The target is the CRISPR-associated endoribonuclease Cas2 from Ferroacidibacillus organovorans.

Target sequence: MAIGRSFYLICYDIRDQKRWRKCHKLLKSYGAPLQYSIFQCHLSKTTMSKLRWELSVIFAEEDSLLIAPIHDADVNRIVQWNVKNIIEKKEDRFKLF

Starting minibinder: MNYLKSIFDDLFRDGRELLRANGVEVELFGKSRDSISLQRLQLFIAEAVAEIILAAPGASPEEIAEQARPALRRMLERWLERLRERRRRH

This is the structural model for those sequences.
Amino acid sequence: MAIGRSFYLICYDIRDQKRWRKCHKLLKSYGAPLQYSIFQCHLSKTTMSKLRWELSVIFAEEDSLLIAPIHDADVNRIVQWNVKNIIEKKEDRFKLF
Amino acid sequence: MNYLKSIFDDLFRDGRELLRANGVEVELFGKSRDSISLQRLQLFIAEAVAEIILAAPGASPEEIAEQARPALRRMLERWLERLRERRRRH
Repeated sequence: MAIGRSFYLICYDIRDQKRWRKCHKLLKSYGAPLQYSIFQCHLSKTTMSKLRWELSVIFAEEDSLLIAPIHDADVNRIVQWNVKNIIEKKEDRFKLF
Repeated sequence: MNYLKSIFDDLFRDGRELLRANGVEVELFGKSRDSISLQRLQLFIAEAVAEIILAAPGASPEEIAEQARPALRRMLERWLERLRERRRRH
């Protein structure tokens, strides 16, 4: 169980205060905030998949999400897709996996 | 753990200073004319860190901080250019 856990950075830009609070409360059950809307979580891939699904229920089209694994074999896949789209277009939304 | 928080705090301070030097204030929602939302600045910081992790898997926290700072500066400078183009003062 603990052997397969990776660290994840999770950052969000949510345009509605009610949804922001839901996201923040959800993420506090999985990890710790590093800043206002940046969390660090230590999760297995299975738990990360569950979290991604839970986040998808909260997020609207106007919201943005970045998930980046740290020290994980999958880091290249997630960072290349999410970061480029989110930063260059303010209205773009991070695609959930 | 303390290293990552310190990295993000330092990058936030650096980013805020750069923006302020260019007439942009950080605000919670970023509604004022020459402002950026807190969440948007934090997305830039997170992207800069993620970019370094992508480029240098296994980099130490210190290496991430050192390399993320110029990446963040480049991202913010590009954002500032786009902002000024959209708002055209004359």

Every structure and binding outcome here is a computer prediction, and none has been measured.

## Mutant 1: Y3W, L43M, A50V

For Y3W, L43M and A50V together, the predicted binding verdict is unfavorable against the baseline, which is the starting design. Each replacement finds a partner on the target: W3 reaches I78, V50 meets A68, and M43 keeps C11 while trading I86 for Y12, S64, L65 and L66. But the binder shifts, and its Q39 and Q42 lose hydrogen bonds to target I14, W20 and S37. The added packing apparently fails to cover that cost.

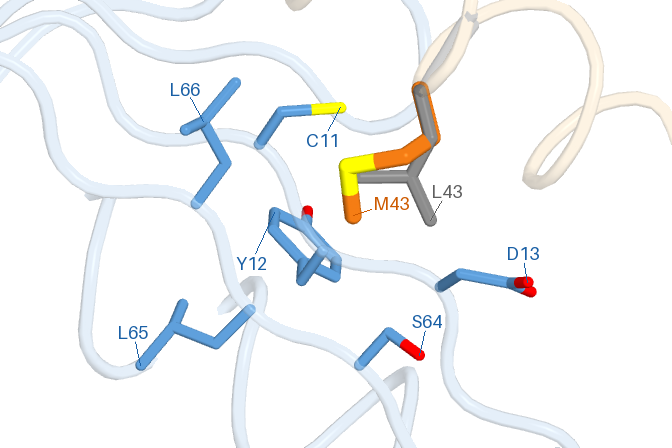
L43M (old side chain gray, new orange) near target C11, Y12 and L66 (blue), with the old binder overlaid on the new pose. In every panel, a dashed line is a polar contact in that particular model; the text follows the consensus of the predictions, so the two can differ.

## Mutant 2: L4F, L28F, R82E

The binder with L4F, L28F and R82E is expected to bind less avidly than the baseline. F4 settles against target L34 and I70, and F28 adds target W20 to its Y36 contact. However, E82 gives up a faint contact with target E88, possibly through charge repulsion, and binder Q42 loses a hydrogen bond to target S37. Any of the replacements could be responsible.

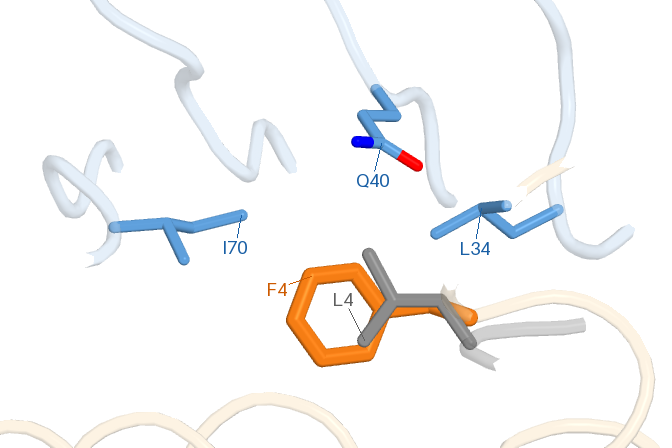
L4F beside target L34, Q40 and I70.

## Mutant 3: A50V

A50V alone leaves predicted affinity diminished versus the baseline. Valine presses against target A68, which alanine only grazed, but the binder moves, breaking the hydrogen bonds from its F8 backbone to target Q35 and from its Q42 to target S37. A branched side chain here probably nudges helix 2 out of place.

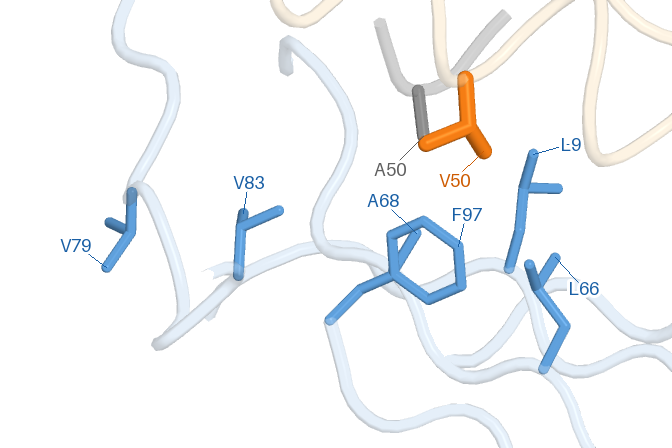
A50V among target L9, L66, A68 and V83.

## Mutant 4: Q39W

Given Q39W, predicted binding drops steeply. In the baseline, this helix 2 glutamine lies against target D13 and Y36 and hydrogen bonds to target W20 and the I14 backbone. The mutant cannot be placed reliably on the target. Tryptophan is likely too bulky for the site, and it cannot reproduce an amide's paired donor and acceptor.

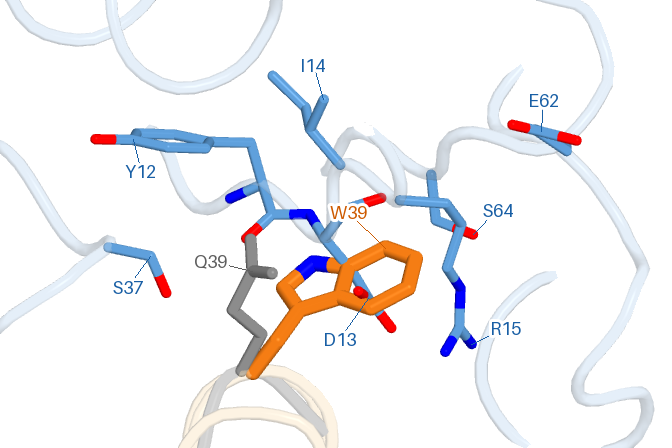
Q39W overlaid on the baseline pose, near target D13, I14 and S37.

## Mutant 5: L28M, Q39T, L43E

Looking at L28M, Q39T and L43E, the computed verdict is strongly unfavorable, and no dependable complex emerges. Threonine is probably too short to make glutamine's hydrogen bonds, while E43 brings a charge to where leucine touched nonpolar target C11 and I86. Neither effect can be separated from the change at binder position 28, beside target Y36.

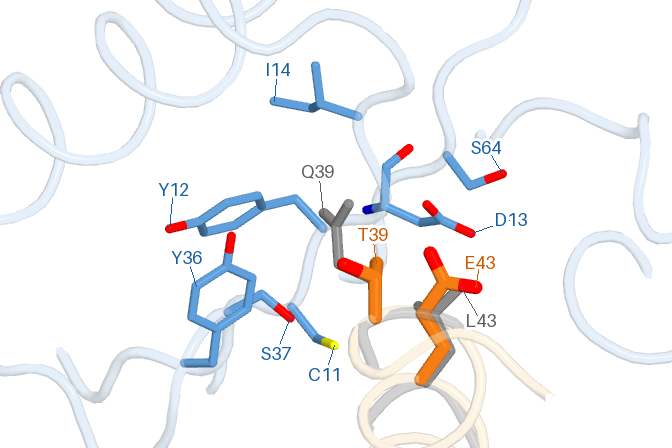
Q39T and L43E overlaid on the baseline pose, near target C11, D13 and Y36.

## Mutant 6: L28V, L43M, I53L

With L28V, L43M and I53L, the binder is predicted to bind about as avidly as the baseline, which stays in place. M43 exchanges target I86 for Y12 and S64, and binder Q42 gains a hydrogen bond to the target's Y36 backbone. Meanwhile V28 only brushes target Y36, and L53 keeps target I70 but loses V75. Gains and losses may simply cancel.

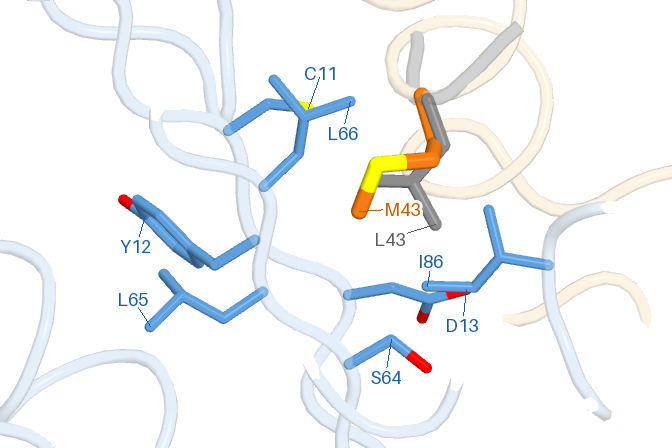
L43M among target C11, Y12, S64 and I86.

## Mutant 7: D9K, L43F, A50M

After D9K, L43F and A50M, modelled affinity is greatly diminished versus the baseline. K9, in helix 1, lacks aspartate's hydrogen bond to target Q35. F43 spreads over target C11 to D13 and S64 to L66, and M50 reaches target A68, yet the binder is displaced and its Q42 loses a bond to target S37. Added bulk may again be disturbing the polar contacts.

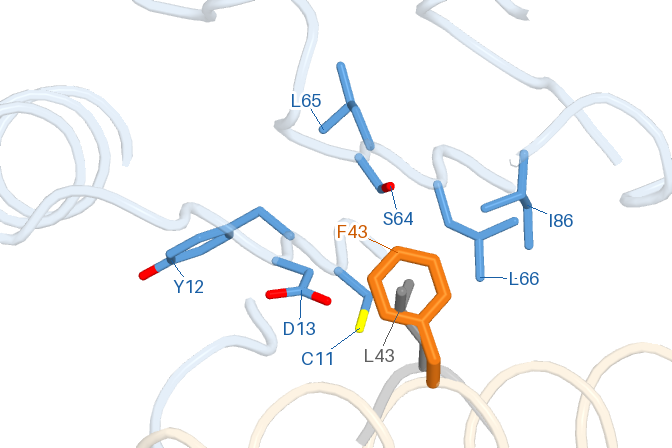
L43F among target C11, Y12, D13 and L66.

## Mutant 8: F8D, L28T, G58S

Predicted binding falls sharply with F8D, L28T and G58S, and the binder's placement becomes uncertain. In the baseline, F8 of helix 1 nestles among target L9, L34, Q35 and I38. Burying aspartate in that largely hydrophobic patch is a plausible cause, though the loop replacements near target Y36 and H71 may contribute.

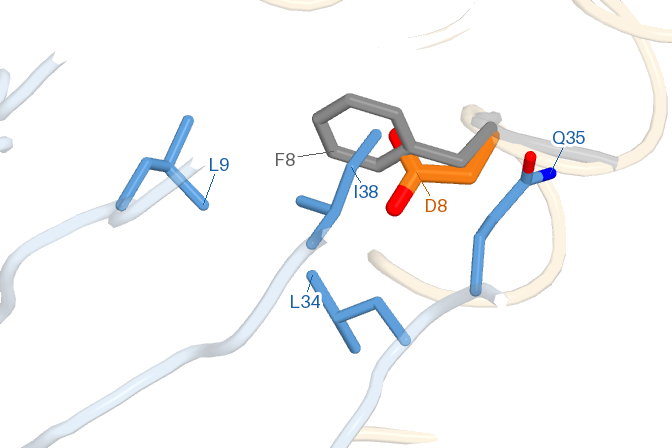
F8D overlaid on the baseline pose, with target L9, L34, Q35 and I38.

## Mutant 9: G58A

For G58A, the predicted verdict is unfavorable. This loop glycine only skims target H71, and alanine has no lasting contact, so the interface explains little. Perhaps the loop needs a backbone conformation that glycine adopts more easily.

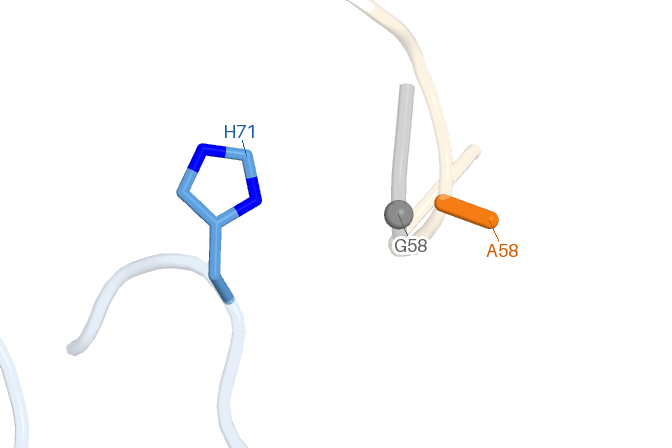
G58A near target H71.

## Mutant 10: Q42L, A46F, A59L

A binder carrying Q42L, A46F and A59L is expected to bind far less avidly than the baseline. It has no credible bound structure, so only the old contacts offer clues. Leucine cannot make the side-chain hydrogen bonds of binder Q42 to target Q35 and S37, and F46 puts a ring where a methyl group met target C11. Binder A59 was only marginally in touch with target H71.

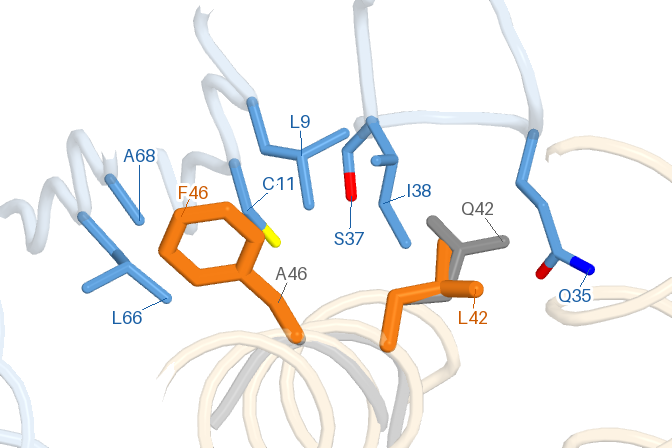
Q42L and A46F overlaid on the baseline pose, near target C11, Q35, S37 and I38.

## Mutant 11: F8L, Q39N, A59N

F8L, Q39N and A59N leave computed affinity well below the baseline. L8 no longer reaches target L9, and N59 makes no persistent contact. N39 bonds to target S37 in place of I14 and W20, while the binder shifts and its Q42 loses a bond to that serine. The similar chemistry at binder positions 8 and 39 suggests that reach matters too.

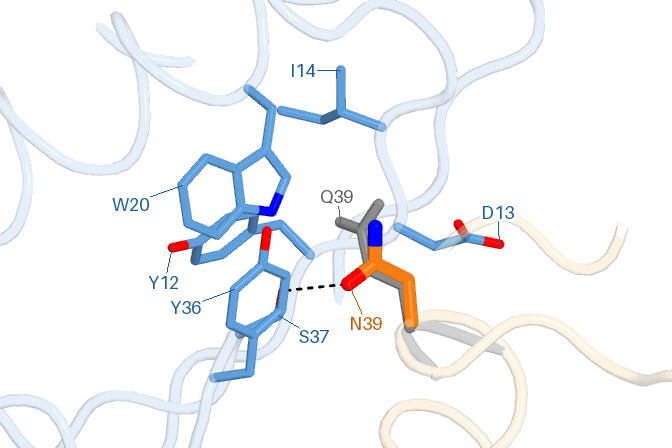
Q39N near target D13, I14, W20 and S37, with the old binder overlaid on the new pose.

## Mutant 12: F8H, Q42Y, A50L

Given F8H, Q42Y and A50L, modelled binding drops heavily, leaving no trustworthy arrangement to inspect. Histidine is more polar than the phenylalanine that covered target L9 and L34, tyrosine may not fit beside target Q35 and S37, and leucine enlarges a position where valine already hurt. The blame could be shared.

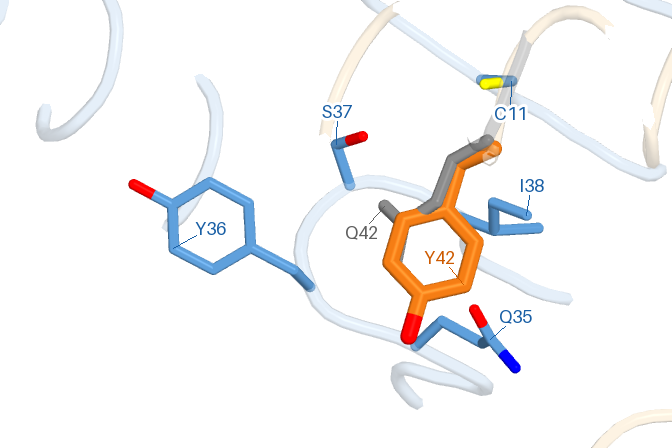
Q42Y overlaid on the baseline pose, beside target Q35, Y36, S37 and I38.

## Mutant 13: F29L

Looking at F29L, the predicted binding verdict is unfavorable. Neither side chain at this loop position holds a steady target contact, and binder E47 and L54 actually gain contacts with target I86 and F94, respectively. The contacts do not account for this result.

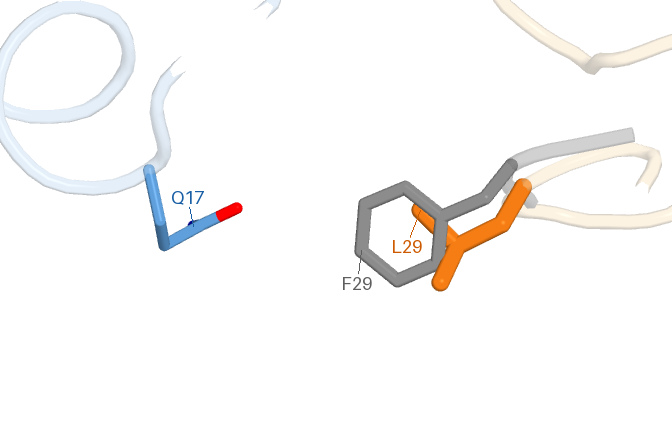
F29L near target Q17.

## Mutant 14: A46S

The A46S binder is predicted to bind much less avidly than the baseline. Alanine in helix 2 rests on target C11, and adding just a hydroxyl leaves the complex without a convincing structure. The likely reading is a snug, nonpolar site where a buried hydroxyl finds no good partner.

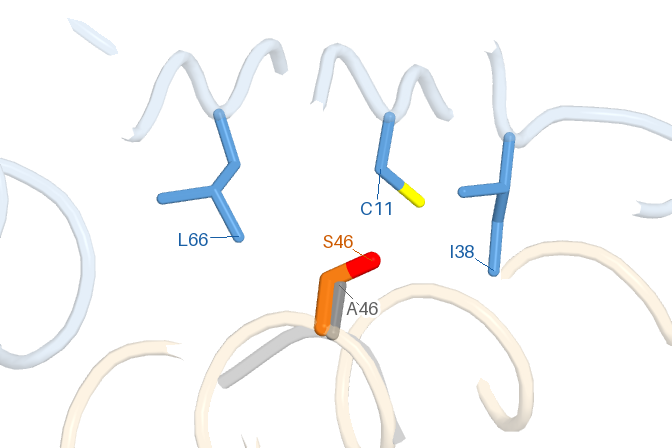
A46S overlaid on the baseline pose, with target C11, I38 and L66.

## Mutant 15: I53V

With I53V, expected affinity is diminished versus the baseline. Isoleucine, late in helix 2, spans target I70 and V75. Valine only grazes target P69 and I70, and the binder moves. The extra carbon seems to help seat this end of the helix.

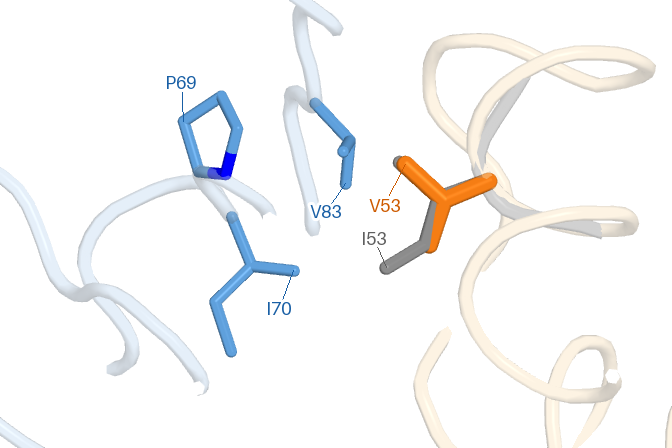
I53V near target P69, I70 and V83, with the old binder overlaid on the new pose.

## Mutant 16: L43M, E47Q, M75F

Given L43M, E47Q and M75F, predicted binding rises, and this mutant becomes the baseline. M43 adds target Y12, S64, L65 and L66, this time keeping both C11 and I86. Q47 retains target V83 and adds L66, while F75 in helix 3 lightly touches target I87.

Flexible methionine may follow this surface better than leucine, and a neutral amide should sit among hydrophobic neighbors more easily than a carboxylate. Still, no replacement is isolated, and L43M brought no net gain in its earlier combinations.

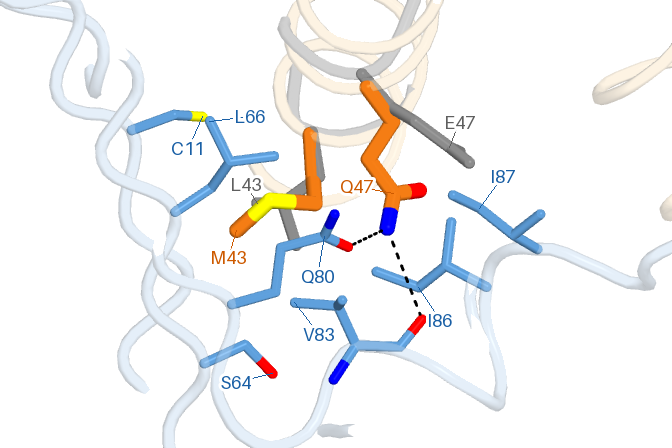
L43M and E47Q among target C11, S64, L66, V83 and I86.

## Mutant 17: Y3W, D14A, Q42D

For Y3W, D14A and Q42D, the computed verdict is favorable, and all three join the baseline. D42 gives up glutamine's bonds to the target Q35 and S37 side chains and hydrogen bonds to the backbone of both Y36 and S37. A carboxylate is well suited to accepting bonds from consecutive backbone NH groups, which may explain the gain.

Elsewhere, binder K5 meets target L34, and binder Q39 bonds to target D13. W3 loses the hydrogen bond that Y3 made to target H71 in the previous baseline, and binder position 14 stays off the interface, though either replacement could help indirectly.

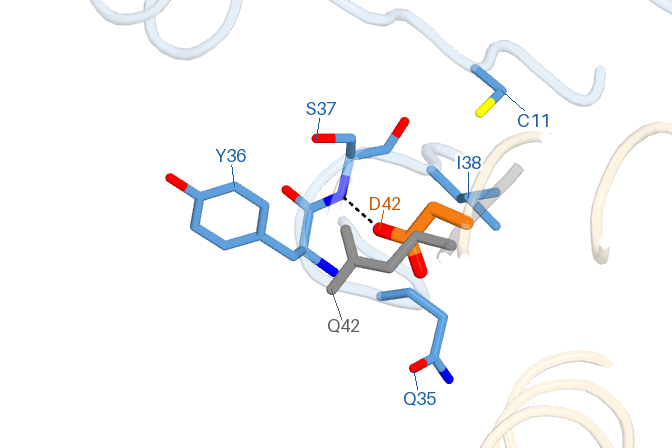
Q42D beside target Q35, Y36, S37 and I38.

## Mutant 18: F8W, D42E, G58E

With F8W, D42E and G58E, the binder is expected to bind far less avidly than the new baseline. E42 preserves the backbone bonds to target Y36 and S37, but W8 loses target L9 and L34, and E58 loses a faint touch on target H71. Binder L4 and K5 also lose, respectively, a contact with target Q40 and a bond to the target's L34 backbone. Poorer seating of helix 1 is a reasonable guess, and a new salt bridge from binder R40 to target D13 does not rescue the design.

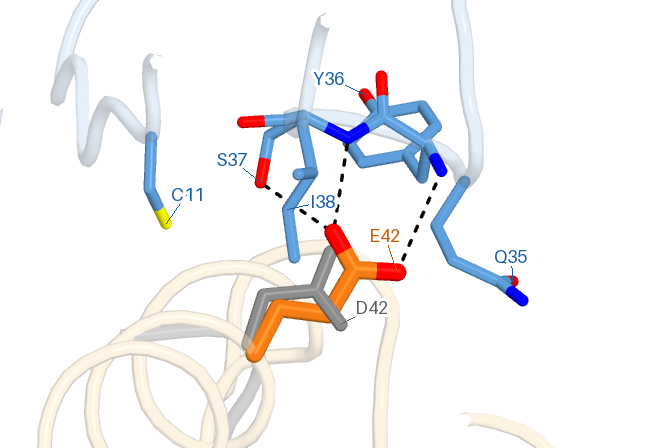
D42E beside target Y36, S37 and I38, with the old binder overlaid on the new pose.

## Mutant 19: I45M

I45M leaves predicted affinity improved over the baseline and is kept. This helix 2 side chain moves from target I38 to Q35. Binder W3 gains target I70, while the binder's F8 backbone loses its bond to target Q35. The credit belongs to this lone replacement, although the contacts leave the mechanism unclear. An unbranched chain may let the neighboring helices settle more comfortably.

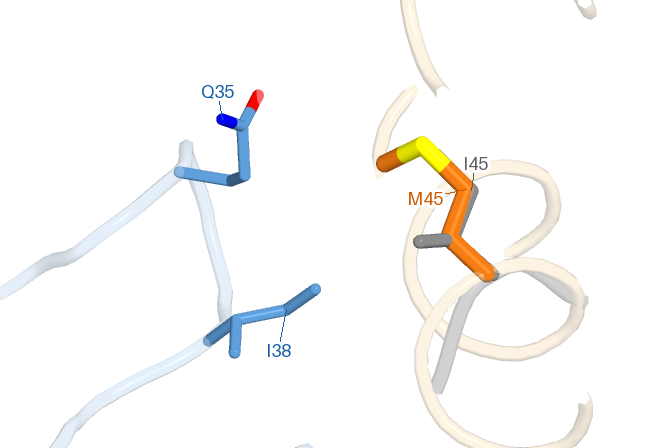
I45M near target Q35 and I38, with the old binder overlaid on the new pose.

## What Cas2 wants from a binder

Mutant 19 is the best design overall, with far better predicted binding than the start. It carries Y3W, D14A, Q42D, L43M, I45M, E47Q and M75F.

Final sequence: MNWLKSIFDDLFRAGRELLRANGVEVELFGKSRDSISLQRLDMFMAQAVAEIILAAPGASPEEIAEQARPALRRFLERWLERLRERRRRH

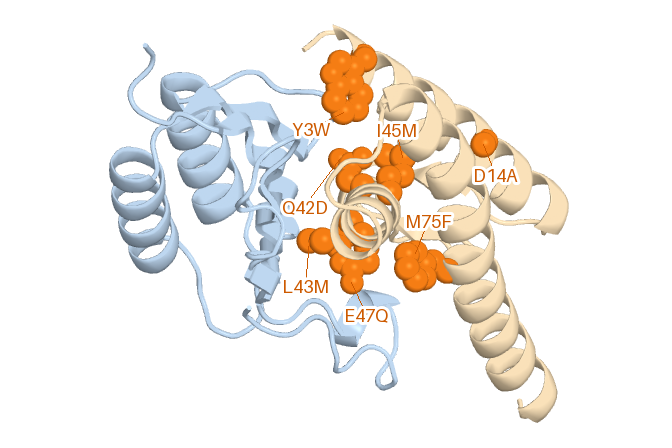
The final complex, with the target pale blue, the binder pale orange and side chains that differ from the start as orange spheres.

The predictions favor a helix 2 with precisely sized polar residues: glutamine at binder position 39 for target I14 and W20, and aspartate at 42 for the target's Y36 and S37 backbone. Around these they favor flexible methionines at 43 and 45, neutral glutamine at 47, small alanines at 46 and 50, and isoleucine at 53 to reach target I70 and V75. The preferences at 42, 43 and 47 rest on combined replacements and are less certain.

On helix 1, the favored design keeps F8 in the target's L9, L34 and I38 patch and D9 bonded to target Q35. Its loops retain L28 against target Y36, along with F29 and G58, which matter more than their sparse contacts suggest. Helix 3 adds F75 against target I87 and a salt bridge from R82 to target E88.

The predictions argue against a hydroxyl at binder position 46, extra bulk at 39 or 50, and a shorter side chain at 53. Every combination that replaces binder F8, shortens Q39, or puts a charge or ring at 43 also fares badly. Extra packing tends to be favored only when binder positions 39 and 42 stay well hydrogen bonded to the target.